# Recognizing a charged sheet surface on CopC

The site on the bacterial copper resistance protein CopC posed a mixed chemical problem. Arginines, acidic loop residues, threonines and hydrophobic side chains lay close together on and around its β-strands, so a binder had to accommodate charge, hydrogen bonding and nonpolar surface within a small area.

Target sequence: MTRLMWTVPAVMAALMLMLPHSLLAHAQQEGSDPAHESMIDGSPEQIAVWFDHEMRLTFFEVSGPNGPVDLRQRPGRTPVSRFETAPSNALTPGEYTVRWRGLAEDGHTMFDEFYFTVR

Starting minibinder, 73 residues: DDEEEAYLKELLEMIVDMIEFQFDTGINPRLEISKKAYKKLRKKIKKLAKKYGVAFVVEEASKDNVYVIVVPA

A model of the two together, with the target as the first chain:
């Protein structure tokens, strides 16, 4: 039960439960494209996230019904307030989870996720 | 169990990201984790310090949590 029932979303949920909520308030995800919990027609042309402060992203991963999604670019080392990439191939219909991790310029570690559905 | 092991592995990956950040920027990054997680990771964190030539400072964050802070060796 414990080893096979945990997916990428379950791991992220456990991480959020073990981190204090006060750290999450300082450098948080302001928005995303596709929007969190949205339903879109067809594959998105871009996948993006933006923040209230500059963020050095160290991890950006998209997963869906067929597992990890290949992306055209990975985050660089330069802090940004917006990171934008694209799937290498059109996304098939299904539910997608985007997970990211990063460090704010003051050195605080941040992470979050968002979801969207492709019809 | 496998869920706890996966979580602890993720924390170690975050700590490696912090080491790279400190090296690249000179800023001492921090990660807040539970005291229970720190106790389980302590030996592996010490190995990372030796492997990468950094040091770690651990400070109380709250009743149940600590900050793990990467500093120069």
């Amino acid at each position: 039960m414990t080893r096979l029932m945990w997916t990428v979303p379950a791991v992220m949920a456990a991480l959020m439960l073990m981190l204090p909520h006060s750290l999450l308030a300082h450098a948080q995800q302001e928005g995303s494209d596709p929007a969190h919990e949205s339903m879109i027609d067809g594959s998105p042309e871009q996948i993006a996230v933006w923040f209230d402060h500059e963020m050095r992203l160290t991890f950006f991963e998209v997963s869906g019904p067929n597992g990890p999604v290949d992306l055209r670019q990975r985050p660089g080392r330069t802090p940004v307030s917006r990171f934008e990439t694209a799937p290498s191939n059109a996304l098939t219909p299904g539910e997608y989870t985007v997970r990211w991790r990063g460090l704010a310029e003051d050195g605080h570690t941040m992470f979050d996720e968002f979801y969207f559905t492709v019809r | 169990d496998d869920e706890e092991e996966a979580y602890l592995k993720e924390l170690l990956e975050m700590i490696v990201d912090m080491i790279e950040f400190q090296f690249d920027t000179g800023i001492n990054p921090r990660l807040e984790i539970s005291k229970k997680a720190y106790k389980k990771l302590r030996k592996k964190i010490k190995k990372l310090a030796k492997k990468y030539g950094v040091a770690f400072v651990v400070e109380e964050a709250s009743k149940d949590n600590v900050y793990v802070i990467v500093v120069p060796a």

The binder presented its first helix, a loop and its first strand to this site. All structures and effects described here were predicted by a model, not measured, and real binding may differ. Each design was made from and compared with the best sequence so far, called the parent sequence, and substitutions were carried forward only where stated.

## 1. Asp24Tyr

Asp24, on the binder's first helix, lay against target Arg56 and formed salt bridges with it and Arg77. Variant Asp24Tyr was annotated as affinity-lowering in the prediction. The tyrosine rested on Arg77 without ion pairing, the binder shifted, and its Glu20 no longer packed against Arg77. A neutral ring was probably a poor exchange for a carboxylate between these arginines.

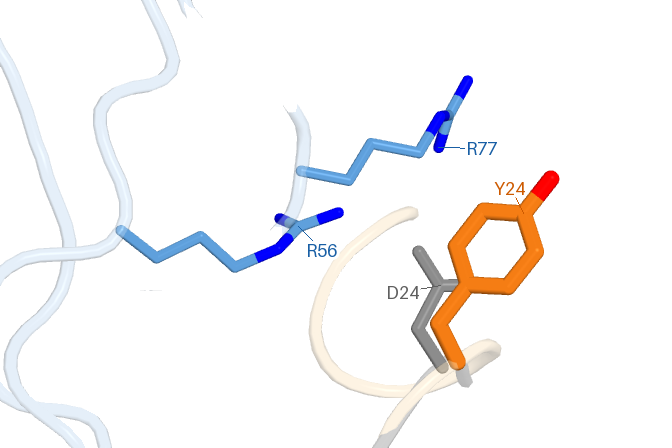
Asp24Tyr, with the old side chain in gray, the new one in orange, and target Arg56 and Arg77 in blue. Only one of the repeated predictions is pictured each time, with dashes for its possible hydrogen bonds; the discussion ignores those that don't recur across predictions.

## 2. Met14Tyr and Met18Val

On the same helix, Met14 contacted target Arg101 and Phe111, while Met18 grazed Leu103 and Thr109. Were the binder to take on Met14Tyr and Met18Val, the expected result would be weaker binding. Tyr14 met Arg101 and Thr109 and hydrogen-bonded to the target backbone at Gly102 and Met110, but left Phe111. Val18 stayed peripheral, and binder Glu20 and Phe21 lost packing against Arg77 and Arg56, respectively. The new hydrogen bonds apparently did not repay these losses.

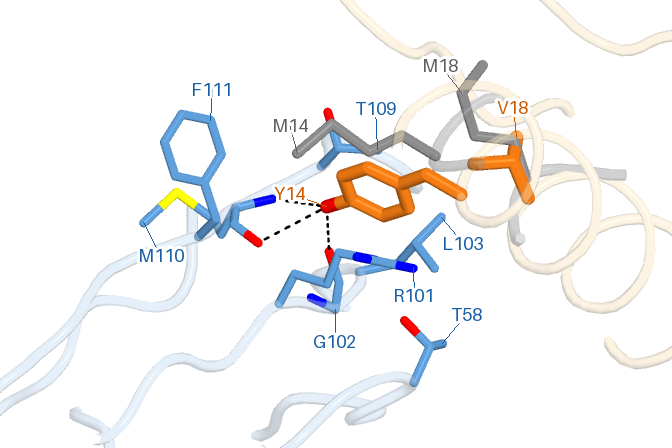
Met14Tyr and Met18Val among target Arg101, Gly102, Leu103, Thr109, Met110 and Phe111.

## 3. Ile27Leu

Ile27, in the binder's loop, brushed target Glu105, Asp106 and Gly107. In our computational screen, Ile27Leu was predicted to weaken binding. Leucine kept only a faint contact with Glu105. The β-branched isoleucine may have suited the loop's shape, but such light contacts explained little.

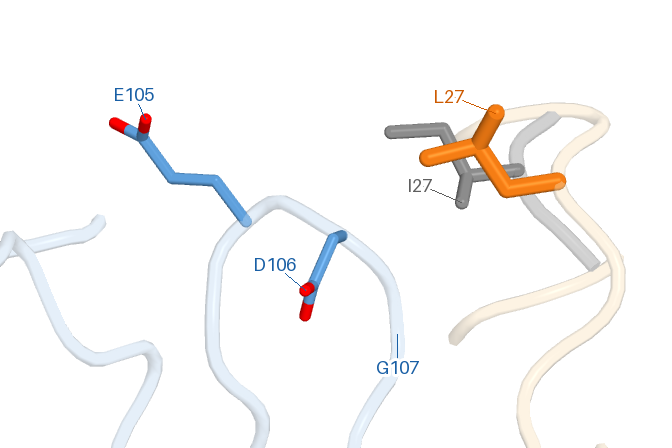
Ile27Leu beside target Glu105, Asp106 and Gly107.

## 4. Glu3Asp

Glu3, near the start of the binder's helix, had no persistent partner on the target. Variant Glu3Asp was predicted to be affinity-preserving. Aspartate found no partner either, consistent with a conservative change outside the interface.

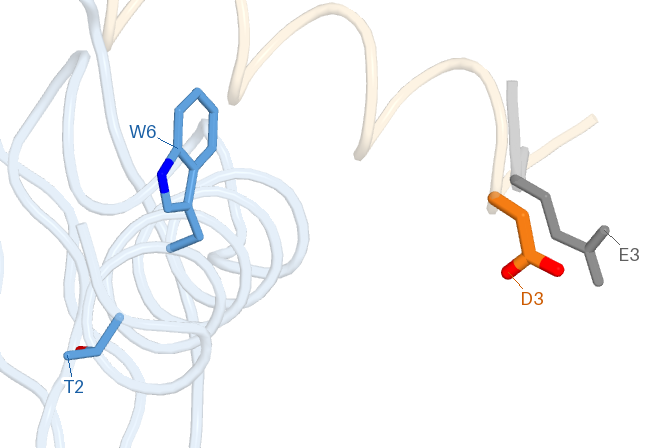
Glu3Asp, shown with target Thr2 and Trp6.

## 5. Phe21Arg and Pro29Val

Binder Phe21 sat against target Arg56, Leu103 and Gly107, and the loop residue Pro29 also met Gly107. Were the binder to adopt Phe21Arg and Pro29Val, the predicted result would be a severe loss of binding. No reliable bound arrangement emerged. Replacing an aromatic ring with a positive charge beside Arg56 was a plausible cause, although losing the proline's rigidity could have contributed.

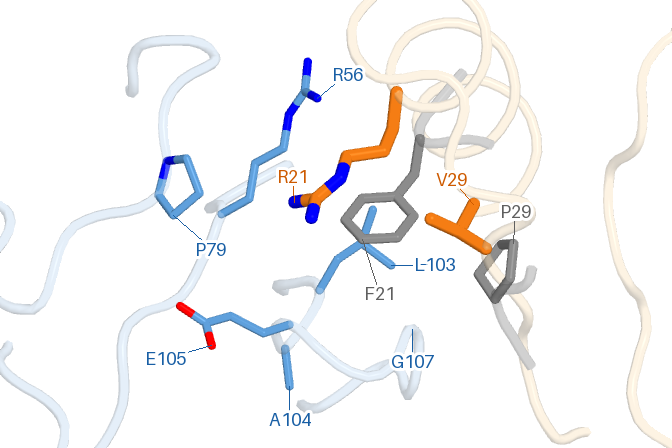
Phe21Arg and Pro29Val with target Arg56, Leu103 and Gly107.

## 6. Glu20Asp and Glu32Ala

Glu20 of the binder's helix leaned on target Arg77 and formed a salt bridge with it, whereas Glu32, on the first strand, made no lasting contact. In our screen, Glu20Asp with Glu32Ala was predicted to strengthen binding, and both entered the parent sequence. The binder repositioned, with Asp20 pairing with Arg56 as well as Arg77, and Ala32 remaining unengaged. The shorter acid probably fitted better between the arginines, though its effect was not isolated.

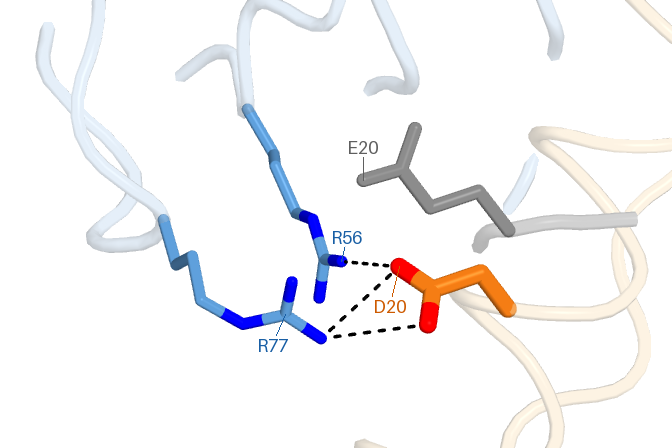
Glu20Asp with target Arg56 and Arg77.

## 7. Glu10Asp and Glu13Gln

Earlier in the binder's helix, Glu10 formed salt bridges with target Arg99 and Arg101 and lay along the latter, which also paired with Glu13. The variant combining Glu10Asp and Glu13Gln was computed to be affinity-lowering. Asp10 retained only the bridge to Arg101, and Gln13 had no stable contact. Reduced engagement of Arg101 was a likely reason, with each substitution's share unresolved.

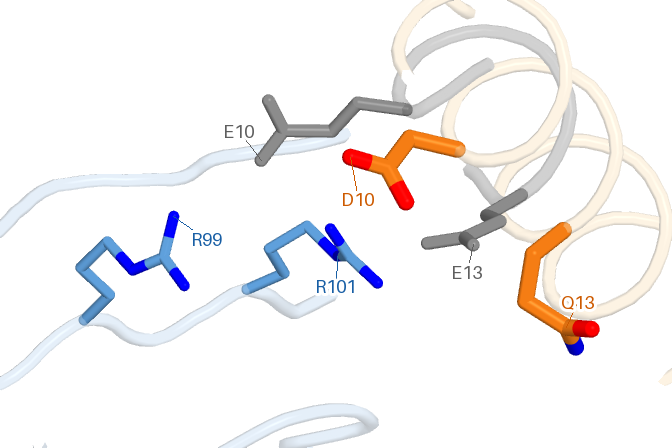
Glu10Asp and Glu13Gln with target Arg99 and Arg101.

## 8. Glu10Lys and Asn65Leu

Binder Glu10 paired with target Arg99 and Arg101, while Asn65, on the third strand, had no regular contact. Were the binder to take on Glu10Lys and Asn65Leu, essentially no change in binding would be expected. Lys10 lost the salt bridges but still lay along Arg101, Leu65 stayed unengaged, and binder Pro29 gained contact with target Leu103. The tolerated charge reversal suggested that packing mattered more than charge at position 10.

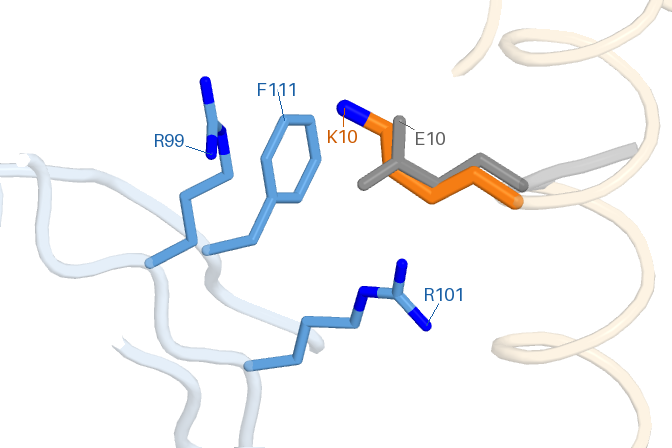
Glu10Lys with target Arg99, Arg101 and Phe111.

## 9. Tyr67Gln

Tyr67, on the binder's third strand, only skimmed target His108. In our computational screen, Tyr67Gln was predicted to leave binding about unchanged. Glutamine did not maintain that contact, which therefore seemed to contribute little.

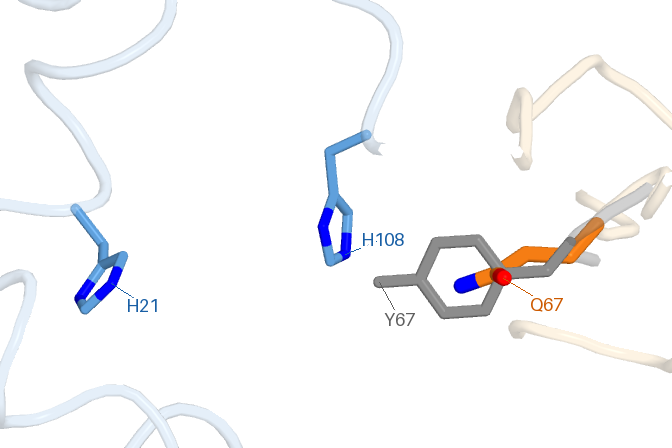
Tyr67Gln with target His21 and His108.

## 10. Leu31Phe and Tyr67Gly

Leu31, on the binder's first strand, rested on target Thr109, and Tyr67 lay at the fringe of His108. The variant with Leu31Phe and Tyr67Gly was annotated as strongly affinity-lowering in the model. Yet Phe31 reached both Thr109 and Phe111, and binder Met18 gained packing on Thr109, so the contacts did not explain the result. The larger ring might have strained the fit, or glycine might have destabilized the binder's sheet.

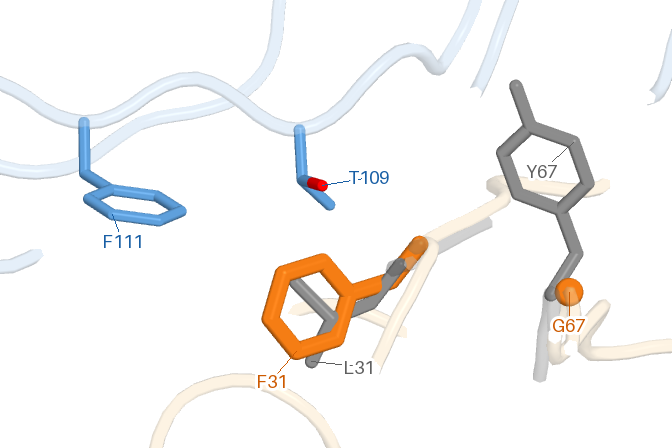
Leu31Phe and Tyr67Gly with target Thr109 and Phe111, the old binder superimposed on the new pose.

## 11. Asp17Glu and Met18Arg

Asp17 of the binder's helix touched and hydrogen-bonded to target Thr58, while Met18 lightly met Leu103 and Thr109. Were the binder to acquire Asp17Glu and Met18Arg, the modelled result would be a large loss of binding. The binder could not be placed with confidence. A bulky charged group near Leu103, an overlong acid at Thr58, or both may have disrupted the fit.

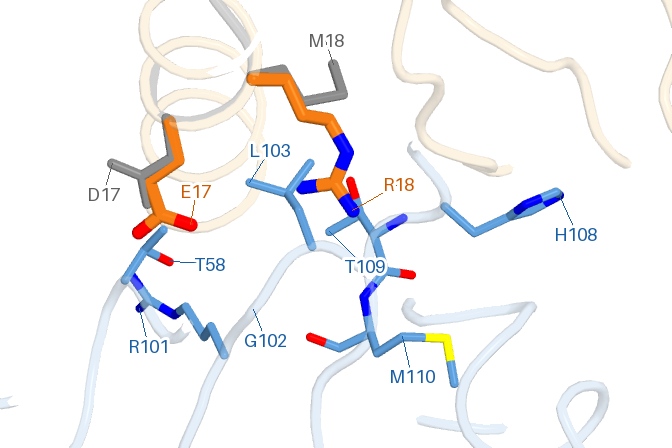
Asp17Glu and Met18Arg overlaid on the earlier design's pose, with target Thr58, Arg101, Leu103 and Thr109.

## 12. Glu3Ala and Glu10Met

Binder Glu3 lay outside the interface, whereas Glu10 was ion-paired with target Arg99 and Arg101. In our screen, Glu3Ala with Glu10Met was predicted to strengthen binding, and this design became the parent sequence. Met10 lay against Arg101 and Phe111, and binder Pro29 reached target Leu103. Ala3 had no steady partner, so methionine's nonpolar contact with Phe111 was the likelier explanation, although alanine could also have stabilized the helix.

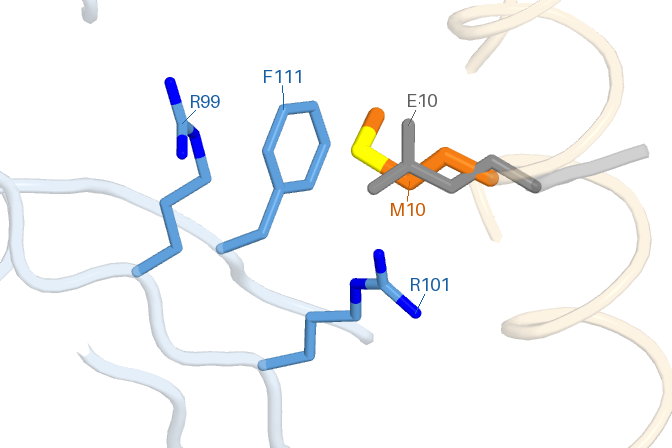
Glu10Met with target Arg99, Arg101 and Phe111.

## 13. Ala3Glu and Met14Glu

In the new parent sequence, Ala3 was unengaged and Met14 lay across target Arg101, Thr109 and Phe111. The variant bearing Ala3Glu and Met14Glu was predicted to be sharply affinity-lowering. Glu3 found no partner. Glu14 kept contact with Arg101 and Thr109, adding a salt bridge to Arg101 and a hydrogen bond to Thr58, but lost Phe111. Binder Asp17 gave up its own bond to Thr58, and Pro29 left Leu103. The new polar contacts probably could not offset burying a charge and losing nonpolar packing.

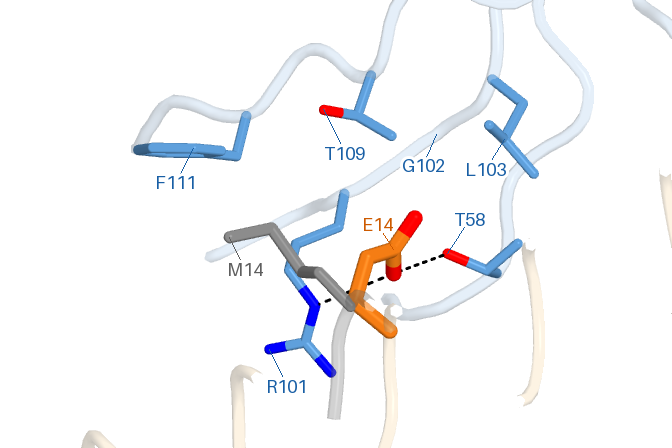
Met14Glu among target Thr58, Arg101, Thr109 and Phe111.

## 14. Arg30Phe

Arg30, on the binder's first strand, made main-chain hydrogen bonds with target Gly107 and Thr109 and leaned on His108. Were the binder to take on Arg30Phe, the predicted result would be an improvement in binding, so it joined the parent sequence. In an adjusted pose, Phe30 preserved the hydrogen bonds and packed against Gly107 as well as His108, while binder Met18 settled onto Thr109. The flat, uncharged ring presumably covered this strand surface better than arginine.

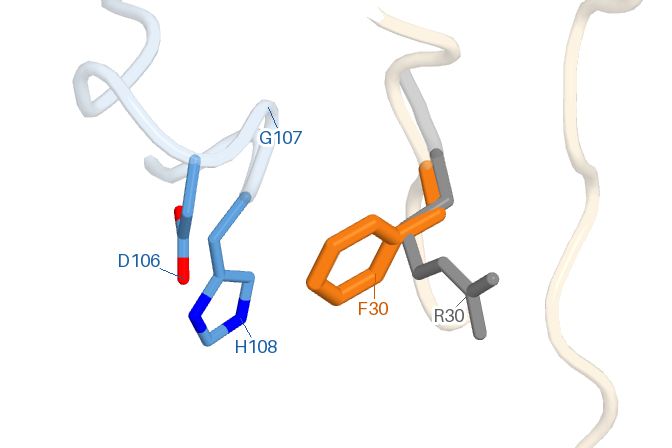
Arg30Phe with target Asp106, Gly107 and His108.

## 15. Asp20Ile and Pro29Val

Binder Asp20 bridged target Arg56 and Arg77, and Pro29 rested on Leu103 and Gly107. In our computational screen, Asp20Ile with Pro29Val was predicted to weaken binding greatly. Ile20 made no lasting contact, whereas Val29 kept the proline's partners. The binder moved, its Ile27 meeting target Glu105 and its Phe21 leaving Gly107. The lost salt bridges offered the most direct explanation, but Pro29Val had also been present in design 5 and could not be discounted.

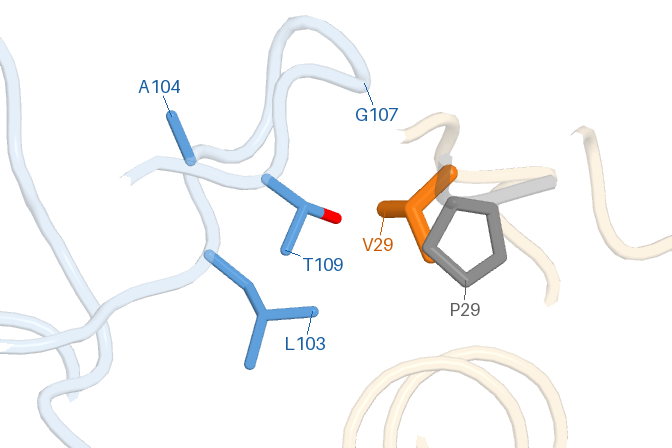
Pro29Val with target Leu103, Ala104, Gly107 and Thr109.

## 16. Phe30Pro

Binder Phe30 covered target Gly107 and His108 while its backbone paired with Gly107 and Thr109. Variant Phe30Pro was annotated as strongly affinity-lowering in the prediction. Proline kept only the His108 contact, the pose changed, and binder Met10 came away from target Phe111. Lacking an amide hydrogen and restricted in conformation, proline probably could not sustain the strand pairing.

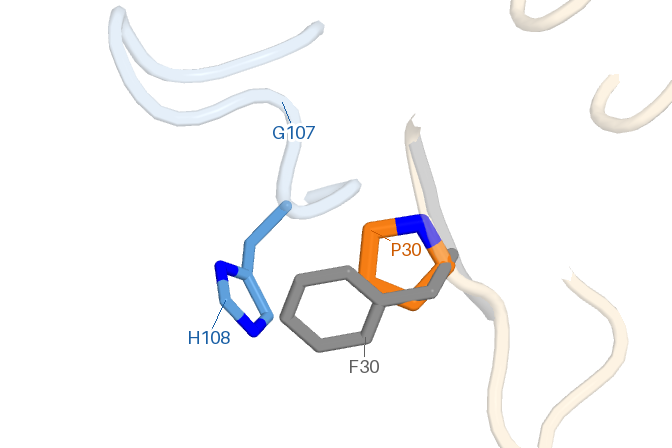
Phe30Pro with target Gly107 and His108, the old binder superimposed on the new pose.

## 17. Glu13Lys

Glu13 of the binder's helix formed a salt bridge with target Arg101. Were the binder to adopt Glu13Lys, weaker binding would be expected. Lysine scarcely reached Arg101, and the binder shifted, separating its Pro29 from target Leu103. Together with design 7, this suggested that position 13, unlike position 10, depended on a negative charge.

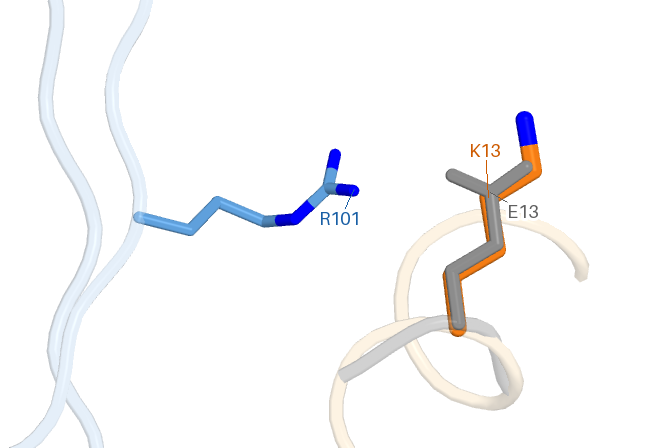
Glu13Lys beside target Arg101.

## 18. Ile27His and Phe30Gln

Binder Ile27 grazed target Glu105, Asp106 and Gly107, while Phe30 lay over Gly107 and His108. In our screen, Ile27His with Phe30Gln was predicted to weaken binding substantially. In the altered pose, His27 brushed only Glu105. Gln30 retained the backbone bonds and the His108 contact, even hydrogen-bonding to that residue, but no longer packed against Gly107. A polar bond apparently did not replace aromatic coverage, though design 3 suggested that losing Ile27 also carried a cost.

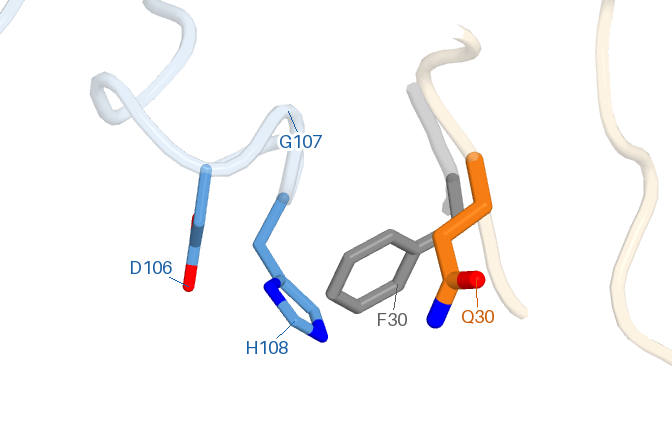
Phe30Gln with target Asp106, Gly107 and His108.

## 19. Asp17Glu and Phe21Trp

Binder Asp17 hydrogen-bonded to target Thr58, and Phe21 nestled among Arg56, Leu103 and Gly107. The variant with Asp17Glu and Phe21Trp was computed to be strongly affinity-lowering. Glu17 kept Thr58 and added a salt bridge to Arg101, while Trp21 touched Arg56, Thr58, Arg77 and Leu103 but not Gly107. Binder Met10 lost its packing on Arg101, as did Pro29 on Gly107. The larger side chains may have gained local contacts at the expense of the overall fit.

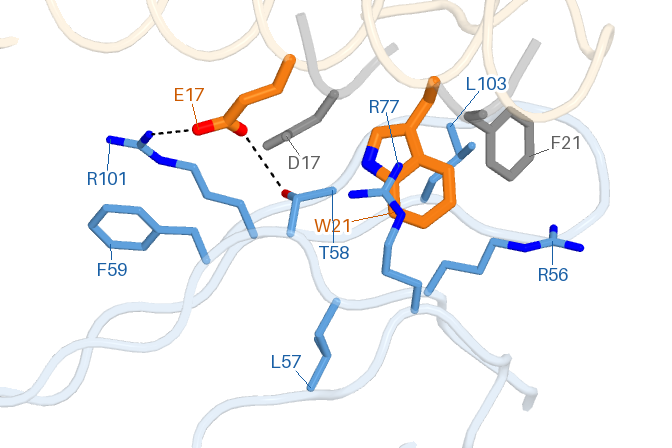
Phe21Trp and Asp17Glu with target Arg56, Thr58, Arg77, Arg101 and Leu103.

## The resulting design and the preferences of the site

Design 14 was the best overall. It carried Glu3Ala, Glu10Met, Glu20Asp, Arg30Phe and Glu32Ala, had a confidently modelled interface, and was predicted to bind far better than the starting sequence.

Final sequence: DDAEEAYLKMLLEMIVDMIDFQFDTGINPFLAISKKAYKKLRKKIKKLAKKYGVAFVVEEASKDNVYVIVVPA

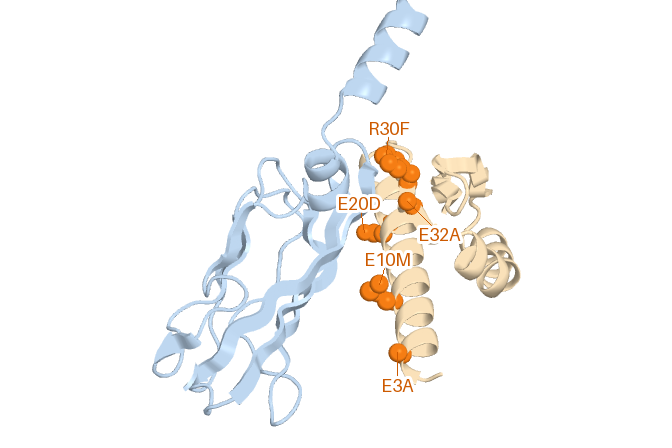
The whole final complex, with the target in pale blue, the binder in pale orange, and side chains that differ from the start as orange spheres.

The predictions favored a helix with acids at specific positions: Asp20 and Asp24 against target Arg56 and Arg77, Glu13 against Arg101, and Asp17 hydrogen-bonded to Thr58. Alongside these they favored nonpolar side chains, with flexible Met10 and Met14 over target Arg101 and Phe111, and Phe21 against Arg56, Leu103 and Gly107. Binder position 30 did best with a backbone able to pair with target Gly107 and Thr109 and an aromatic ring beside His108, and isoleucine was preferred at loop position 27. Binder Pro29 on Leu103 and Gly107, and Met18 and Leu31 on Thr109, completed the interface. Only the preferences at positions 13, 24, 27 and 30 were supported by single substitutions, the rest being inferred from pairs.

The predictions disfavored removing the acids at binder positions 13, 20 and 24, placing proline at 30, and designs that put charge or greater bulk at 14, 18 or 21. Across this site, they favored keeping the backbone pairing and nonpolar packing intact over adding polar contacts that displaced them.